Interviewer: The target is an Ig-like domain-containing protein from Laurasiatheria: AGIRLTRPSLPALCLSRALHAQHGVLPRPSIWAEPGPVIPWGQPVNIVCQGPAESATFRLEKKGTSSYKDEENPGQETQARFTIAKVDEDTAGLYHCRYHTYASWSEPSEDLKLEVTGEDR

The starting binder is a nanobody: EVQLVESGGGLVQTGGSLRLSCTASGSTFSTMALGWYRQVPGTQYELVAGITTRGNTKYEDSVKGRFTISRDNAKNTLYLQMNSLKPEDTGMYYCAGPDRSTEESSWGQGTQVTVSS

The two are predicted to dock like this:
Amino acid sequence: AGIRLTRPSLPALCLSRALHAQHGVLPRPSIWAEPGPVIPWGQPVNIVCQGPAESATFRLEKKGTSSYKDEENPGQETQARFTIAKVDEDTAGLYHCRYHTYASWSEPSEDLKLEVTGEDR
Amino acid sequence: EVQLVESGGGLVQTGGSLRLSCTASGSTFSTMALGWYRQVPGTQYELVAGITTRGNTKYEDSVKGRFTISRDNAKNTLYLQMNSLKPEDTGMYYCAGPDRSTEESSWGQGTQVTVSS
């Protein structure tokens, strides 16, 4: 009894699945734009991702691209703000965000559609 | 895919200290937030301490001031210095982190910490 130093262990994939079942699916964050989702060309916008205080990192993703931005949570903040100082044609599109804890990613947020205006003004 | 291996657990008397290590294989360690989790048999896993890629730390209230999480990205190693240990700190300790490229979790096999009175 106890002569083996190693205990039988779950494979890493099996442990990850067991943890997800035990804790359930992390709730999706909220996403919105400030001042709003329709922004005149050249004006600033903040995309805000809101999740629980346990969030370690918030990630903003734009659909149809492979790029993302991460904002680390320095404490127990519930929001991350992703600033676009001057919107342009590349800003328009669908965005979502996620957060992770120190072990797991959340489900993605709902999509946020950003629209850029001002060519006719 | 990162593989995580814990070490440094053992039996220690109340008031003692242990230092846990978690060594990672793979090239993504420096881009991972990492945490130490513990489990008392028959209970949920709980975060003991977490550290981000920029070094921001978070601690469970019951370990604040006693435990210190740190990382050495050059050695692909996460540490947990545990001081002033109490019997309620007994449990299996795991290092874990979200894989930023696959958006899946990586977990080690665990290291046992037992604190006797």
């Amino acid at each position: 009894a106890g002569i083996r130093l190693t205990r039988p262990s779950l494979p890493a994939l099996c442990l990850s699945r067991a943890l997800h079942a035990q804790h359930g699916v992390l709730p999706r964050p909220s996403i919105w734009a400030e001042p709003g989702p329709v922004i005149p060309w050249g004006q600033p916008v903040n995309i805000v991702c809101q999740g629980p205080a346990e969030s370690a990192t918030f990630r903003l993703e734009k659909k149809g691209t492979s790029s993302y931005k991460d904002e680390e949570n320095p404490g127990q903040e519930t929001q991350a703000r992703f600033t676009i100082a001057k919107v342009d044609e590349d800003t328009a599109g669908l965005y979502h965000c996620r957060y992770h804890t120190y072990a797991s990613w959340s489900e993605p947020s709902e999509d946020l559609k950003l629209e850029v205006t001002g060519e006719d003004r | 895919e990162v593989q995580l291996v814990e070490s440094g657990g053992g039996l220690v008397q109340t008031g003692g200290s242990l230092r846990l290590s978690c060594t990672a294989s793979g090239s993504t360690f420096s881009t991972m937030a990492l945490g130490w989790y513990r489990q008392v048999p028959g209970t949920q896993y709980e975060l003991v301490a977490g550290i981000t890629t920029r070094g921001n730390t978070k601690y469970e209230d019951s370990v604040k001031g006693r435990f210190t999480i740190s990382r050495d990205n050059a050695k692909n190693t996460l540490y947990l210095q545990m001081n002033s240990l109490k019997p309620e700190d007994t449990g299996m300790y795991y290092c874990a982190g979200p894989d930023r490229s696959t958006e899946e979790s990586s977990w080690g096999q665990g290291t046992q910490v037992t604190v006797s009175s």

How does it sit?

Designer: Its framework residues Y37 and L47 rest against the target's Y102. CDR2 hydrogen-bonds to target E72, while CDR3 covers target H100 and W105 and forms salt bridges with target R59, D70 and R98. All structures and binding effects here are computed, not measured. Numbering runs sequentially along each chain.

Interviewer: How do T52Y and R100Q together alter recognition of the target?

Designer: Predicted recognition worsens. In CDR2, T52 hydrogen-bonds to target E72; in CDR3, R100 pairs with target D70. Glutamine cannot keep that salt bridge, but the variant has no reliable placement, so the cause is unclear.

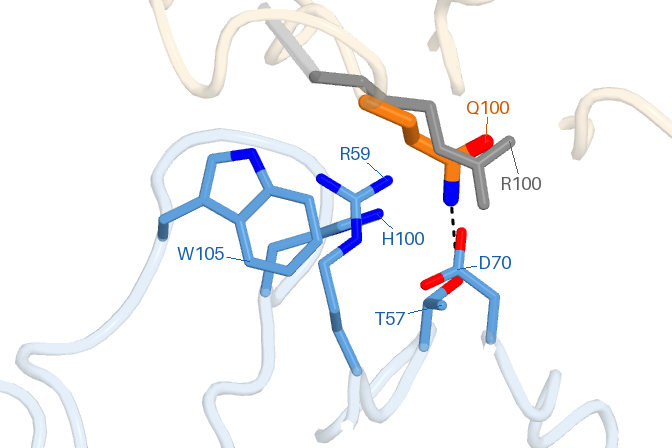
R100Q near target R59 and D70, with the old side chain gray, the new one orange and target residues blue. In every panel, a dashed line is a polar contact in that particular model; the description keeps to bonds found in a majority of the models.

Interviewer: Your verdict on K58R: tighter, looser or the same binding?

Designer: Tighter, by prediction. In CDR2, lysine only lies against target Y102. Arginine keeps that contact and hydrogen-bonds to the backbone of target A53 and G75, probably because its guanidinium offers more donors. Although the binder shifts and loses salt bridges to target D70 and R59, this becomes the running best.

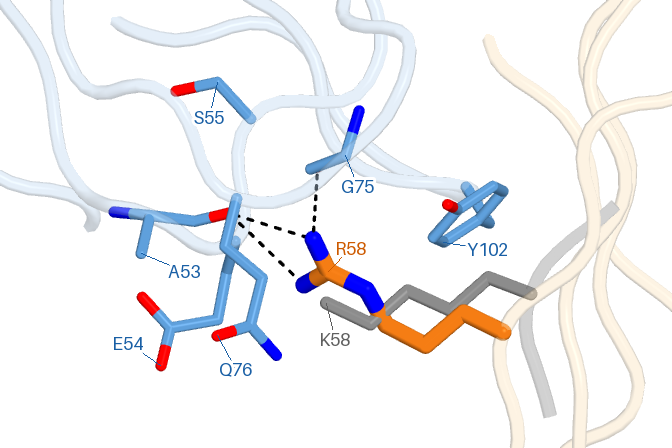
K58R with target A53, G75 and Y102.

Interviewer: Would you expect R54K to help engagement?

Designer: No, predicted engagement is about the same. Both CDR2 residues lean on target E72 and bond to it through their backbone, which needs no particular side chain. R54 stays.

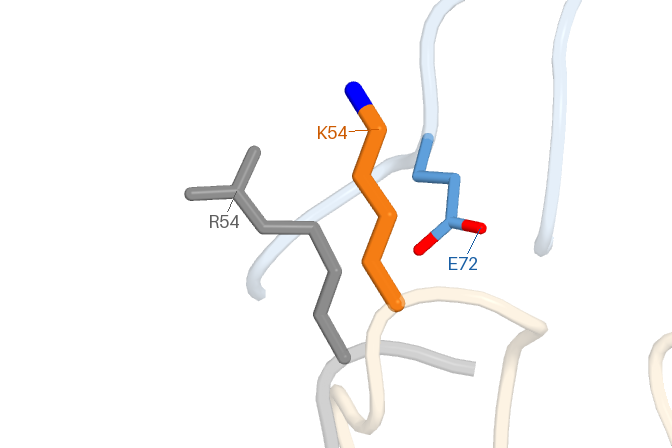
R54K beside target E72.

Interviewer: Does binding get worse or better with G50S?

Designer: Much worse, the prediction says. This CDR2 glycine just grazes target Y102, and with serine no dependable complex emerges. I infer that even a small side chain lacks room here.

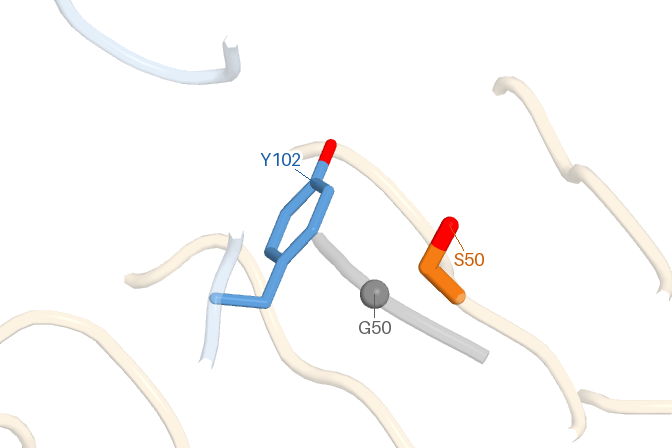
G50S beside target Y102.

Interviewer: After P98A and R100T, does the binder hold on more or less avidly?

Designer: Far more avidly, as modelled. In CDR3, alanine keeps proline's contact with target H100 but leaves target A103 and W105. R100 has no stable partner by now, whereas threonine nestles against target H100 and W105 and bonds through its backbone to target R59.

The binder shifts, gaining backbone hydrogen bonds from G97 to target Y102 and from D99 to target W105. Removing a rigid proline and a positive charge near target R59 may let the loop settle, though I cannot divide the credit. Both substitutions join the running best.

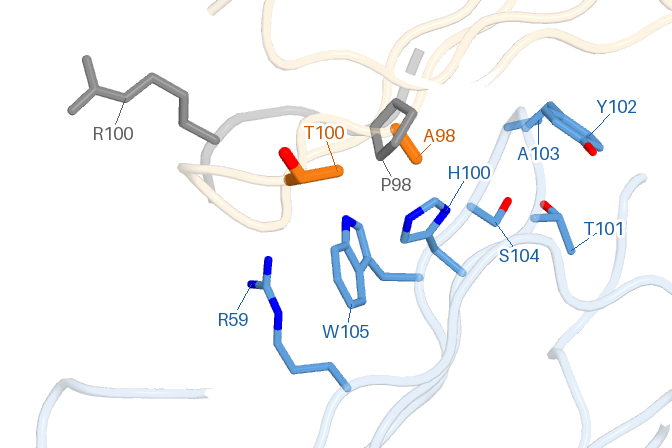
P98A and R100T with target R59, H100, Y102 and W105.

Interviewer: Is binding worse or better with A33F, G97S, D99F and T100V?

Designer: Far worse, computationally. In CDR1, phenylalanine reaches target H100 and W105, which alanine hardly contacts. In CDR3, positions 99 and 100 keep their backbone bonds, but valine loses threonine's packing and serine loses glycine's bond to target Y102. The new aromatic contacts apparently cannot offset the disturbance.

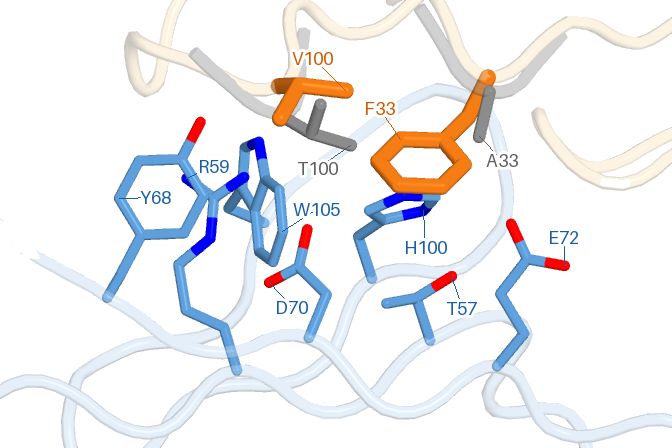
T100V and A33F with target R59, H100 and W105.

Interviewer: How do A33L and E104M alter recognition?

Designer: Predicted recognition worsens sharply. Leucine presses against target A56, H100 and Y102, while binder R58 loses its packing on that tyrosine. CDR3 position 104 goes from brushing target W105 to no lasting contact. Crowding by leucine is plausible, but it is not tested alone.

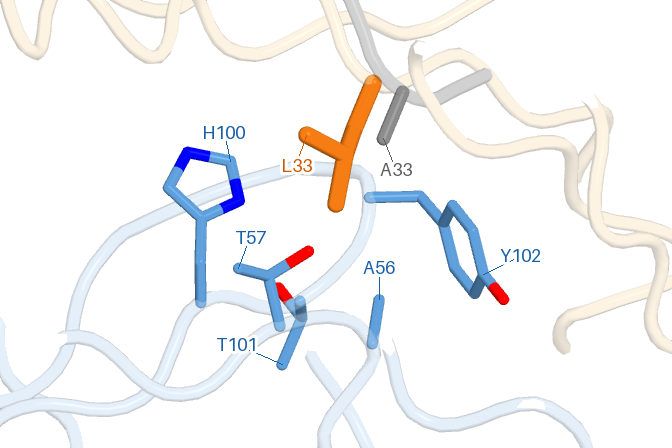
A33L with target A56, H100 and Y102.

Interviewer: And R58T with S105P: tighter, looser or the same?

Designer: Much looser, by prediction. Threonine keeps the bond to target G75 and adds one to target Y102, but loses those to the backbone of target A53 and S55, probably for lack of reach. Proline in CDR3 turns a faint contact with target A103 into packing. The binder also shifts, so either substitution could be responsible.

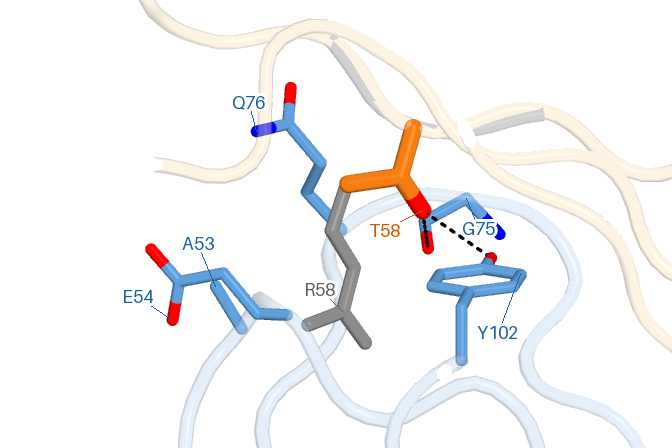
R58T near target A53, G75 and Y102, with the old binder laid onto the new pose.

Interviewer: Should G35R, I51V, A96G and T100I help engagement?

Designer: No, they are expected to hinder it severely, and no trustworthy arrangement appears. Binder G35 in CDR1 and I51 in CDR2 skim target Y102, A96 in CDR3 meets target A103, and T100 lies against target H100 and W105. Arginine may overfill glycine's space, though four substitutions obscure the cause.

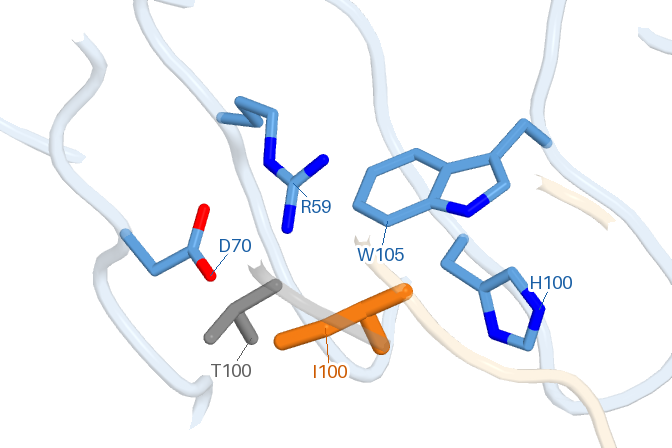
T100I with target R59, H100 and W105.

Interviewer: Does binding get worse or better with A33S and G50R?

Designer: Most likely far worse; the modelled complex is unresolved. Both original residues sit at the fringe of target Y102. If serine lacks room at position 50, arginine presumably does too, leaving the effect of A33S unknown.

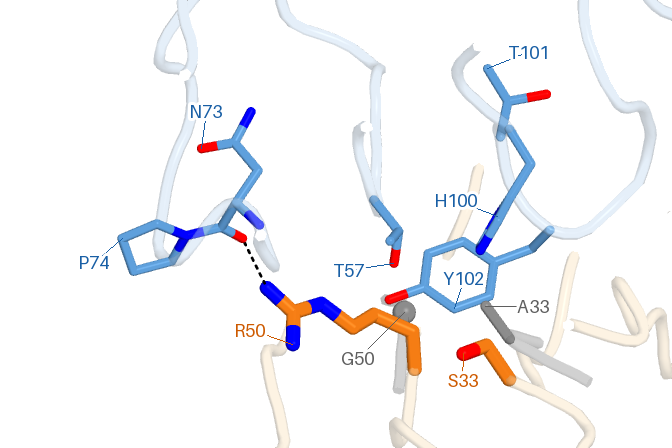
G50R and A33S with target H100, T101 and Y102.

Interviewer: After G50S and G97R, is binding more or less avid?

Designer: Far less avid, it seems from the prediction, with no settled position. G97 normally bonds backbone to backbone with target Y102, an approach arginine might obstruct. But G50S is damaging enough alone to explain this.

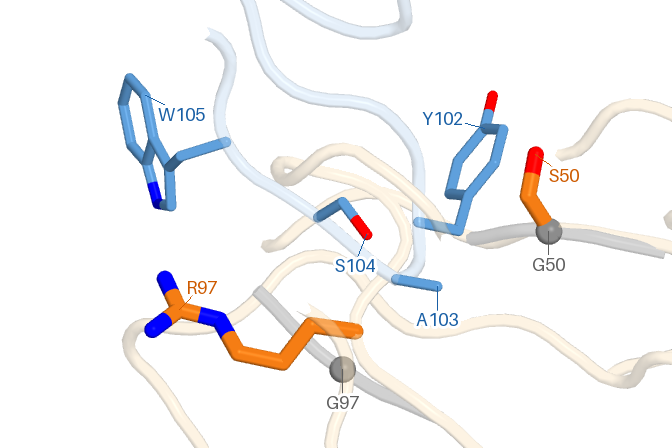
G97R and G50S near target Y102 and A103, with the variant laid onto the earlier design's pose.

Interviewer: Is binding worse or better with G50F and S105L?

Designer: Far worse, as computed, and the docking is uncertain. Binder S105 only brushes target A103 through W105, so it has little contact to lose. I suspect the ring replacing glycine beside target Y102.

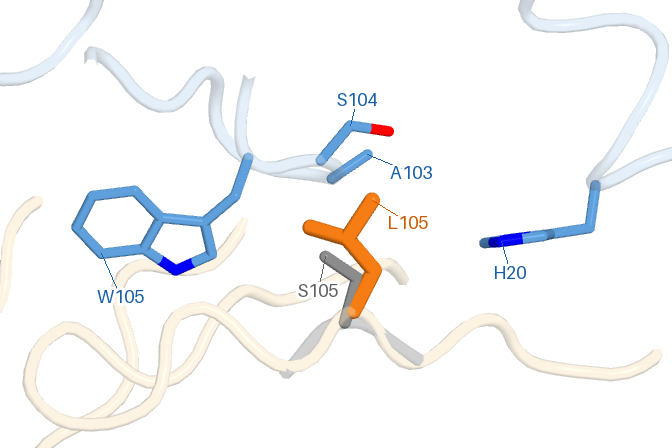
S105L near target A103, S104 and W105, with the variant laid onto the earlier design's pose.

Interviewer: How do T52H, T53L, R54N and E103Y alter recognition?

Designer: Predicted recognition improves. In CDR2, histidine gives up threonine's hydrogen bond to target E72 for one to target Y102, and packs against both and target A56. Position 53 loses a marginal contact, while asparagine replaces arginine's salt bridge to target E72 with a hydrogen bond.

In CDR3, E103 pairs with target R59 and R98 but sits near the like-charged target E61. Tyrosine hydrogen-bonds to target R59 and E61 and lies against both arginines and target W105. A neutral polar ring plausibly suits these mixed charges, though no substitution is isolated. All four enter the running best.

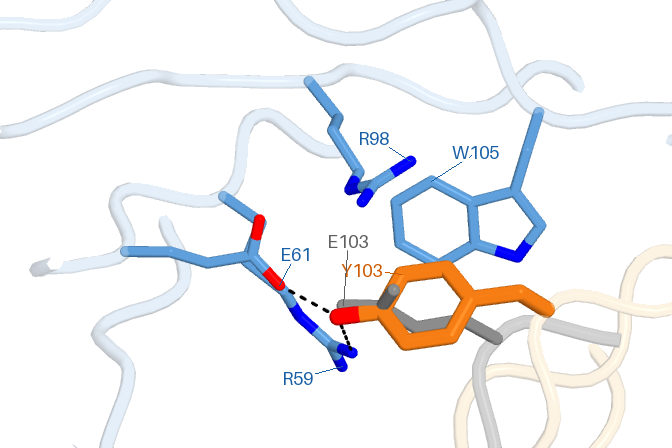
E103Y with target R59, E61, R98 and W105.

Interviewer: Your verdict on G50R, I51A, G97A and S106N?

Designer: Far looser in the prediction, without a credible binding mode. Positions 50, 51 and 97 border target Y102, and S106 in CDR3 skims target A103. Filling glycine's space at 50 could suffice to explain it.

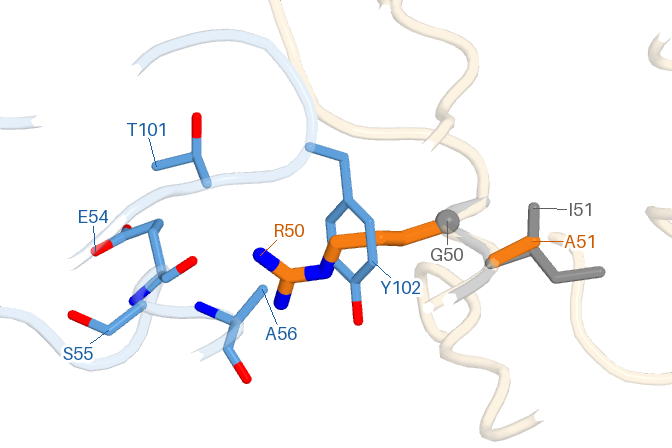
G50R and I51A near target A56 and Y102, with the variant laid onto the earlier design's pose.

Interviewer: Would you expect L34R, A96F, Y103V and S106Y to help?

Designer: No, modelled engagement suffers badly, and the binder finds no clear seat. Valine lacks Y103's ring and hydroxyl. The others add charge at CDR1 position 34, near target Y102, and bulk beside target A103. Any could contribute.

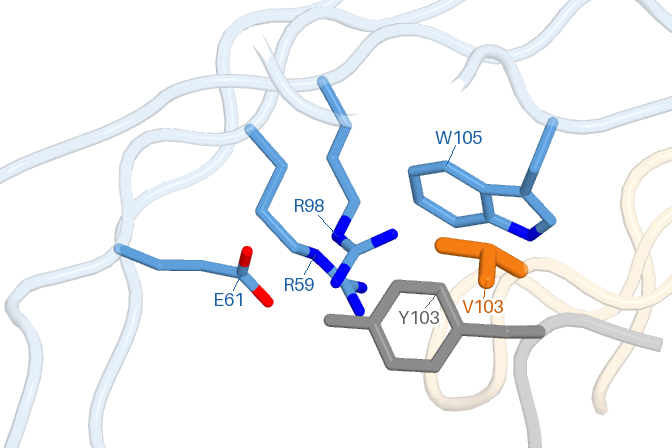
Y103V near target R59, E61, R98 and W105, with the variant laid onto the earlier design's pose.

Interviewer: Does binding get worse or better with G35Y and Y103Q?

Designer: Much worse, most likely, with no convincing predicted complex. Glutamine can hydrogen-bond but lacks tyrosine's broad face for the target arginines, while a ring at 35 may crowd target Y102. I cannot separate the two.

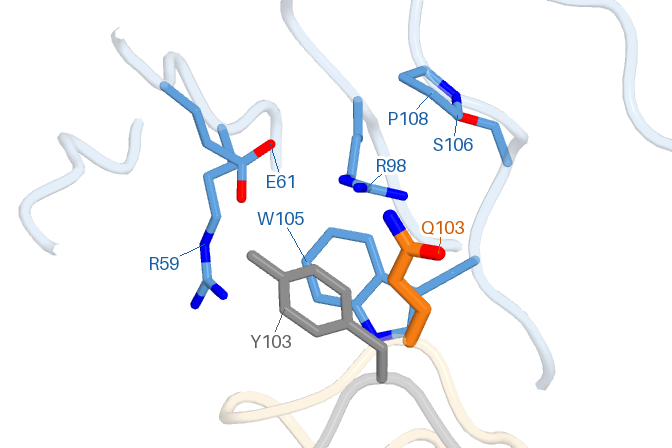
Y103Q near target R59, E61, R98 and W105, with the variant laid onto the earlier design's pose.

Interviewer: After H52W, is binding more or less avid?

Designer: Far less avid, by prediction. Tryptophan contacts target T57 and H100 and hydrogen-bonds to target E72, but abandons histidine's hold on target Y102. The binder shifts: Y37 loses its packing on that tyrosine, G97 its bond to it, and R58 its bond to target G75. The larger ring seems to displace the surrounding contacts.

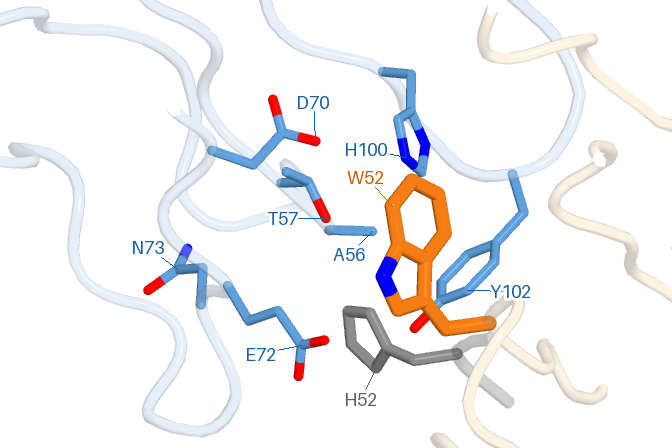
H52W with target T57, E72, H100 and Y102.

Interviewer: Which design is best overall?

Designer: The one carrying T52H, T53L, R54N, K58R, P98A, R100T and E103Y. It is predicted to bind far better than the start, with a confidently modelled interface: EVQLVESGGGLVQTGGSLRLSCTASGSTFSTMALGWYRQVPGTQYELVAGIHLNGNTRYEDSVKGRFTISRDNAKNTLYLQMNSLKPEDTGMYYCAGADTSTYESSWGQGTQVTVSS

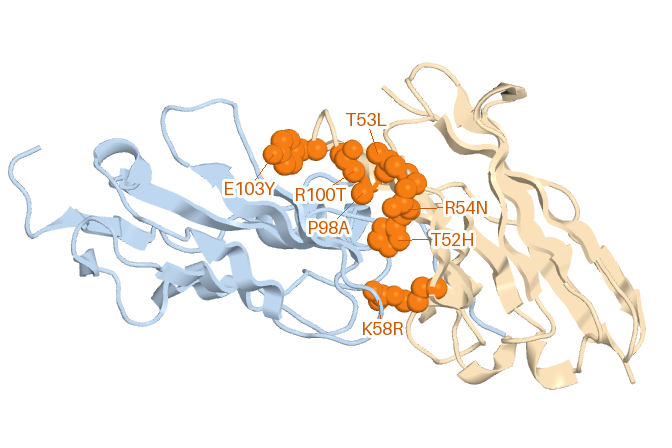
The whole final complex, target pale blue and binder pale orange, with side chains that differ from the start as orange spheres.

Interviewer: What does this target want from a binder?

Designer: The predictions favor enclosing target Y102 with binder Y37, L47, H52 and R58, with arginine's long reach also securing the target's loop backbone around A53 and G75. Polar side chains at binder 54 and 56 serve target E72.

They favor close backbone bonding from binder 97, 99 and 100, with alanine at 98 and threonine at 100 against target H100. Tyrosine at binder 103 appears to suit the mixed charges of target R59, E61 and R98.

The clearest things to avoid are replacing binder G50 and putting tryptophan at 52. Keeping binder 33, 35, 96 and 97 small also looks prudent, though that evidence comes only from combined substitutions.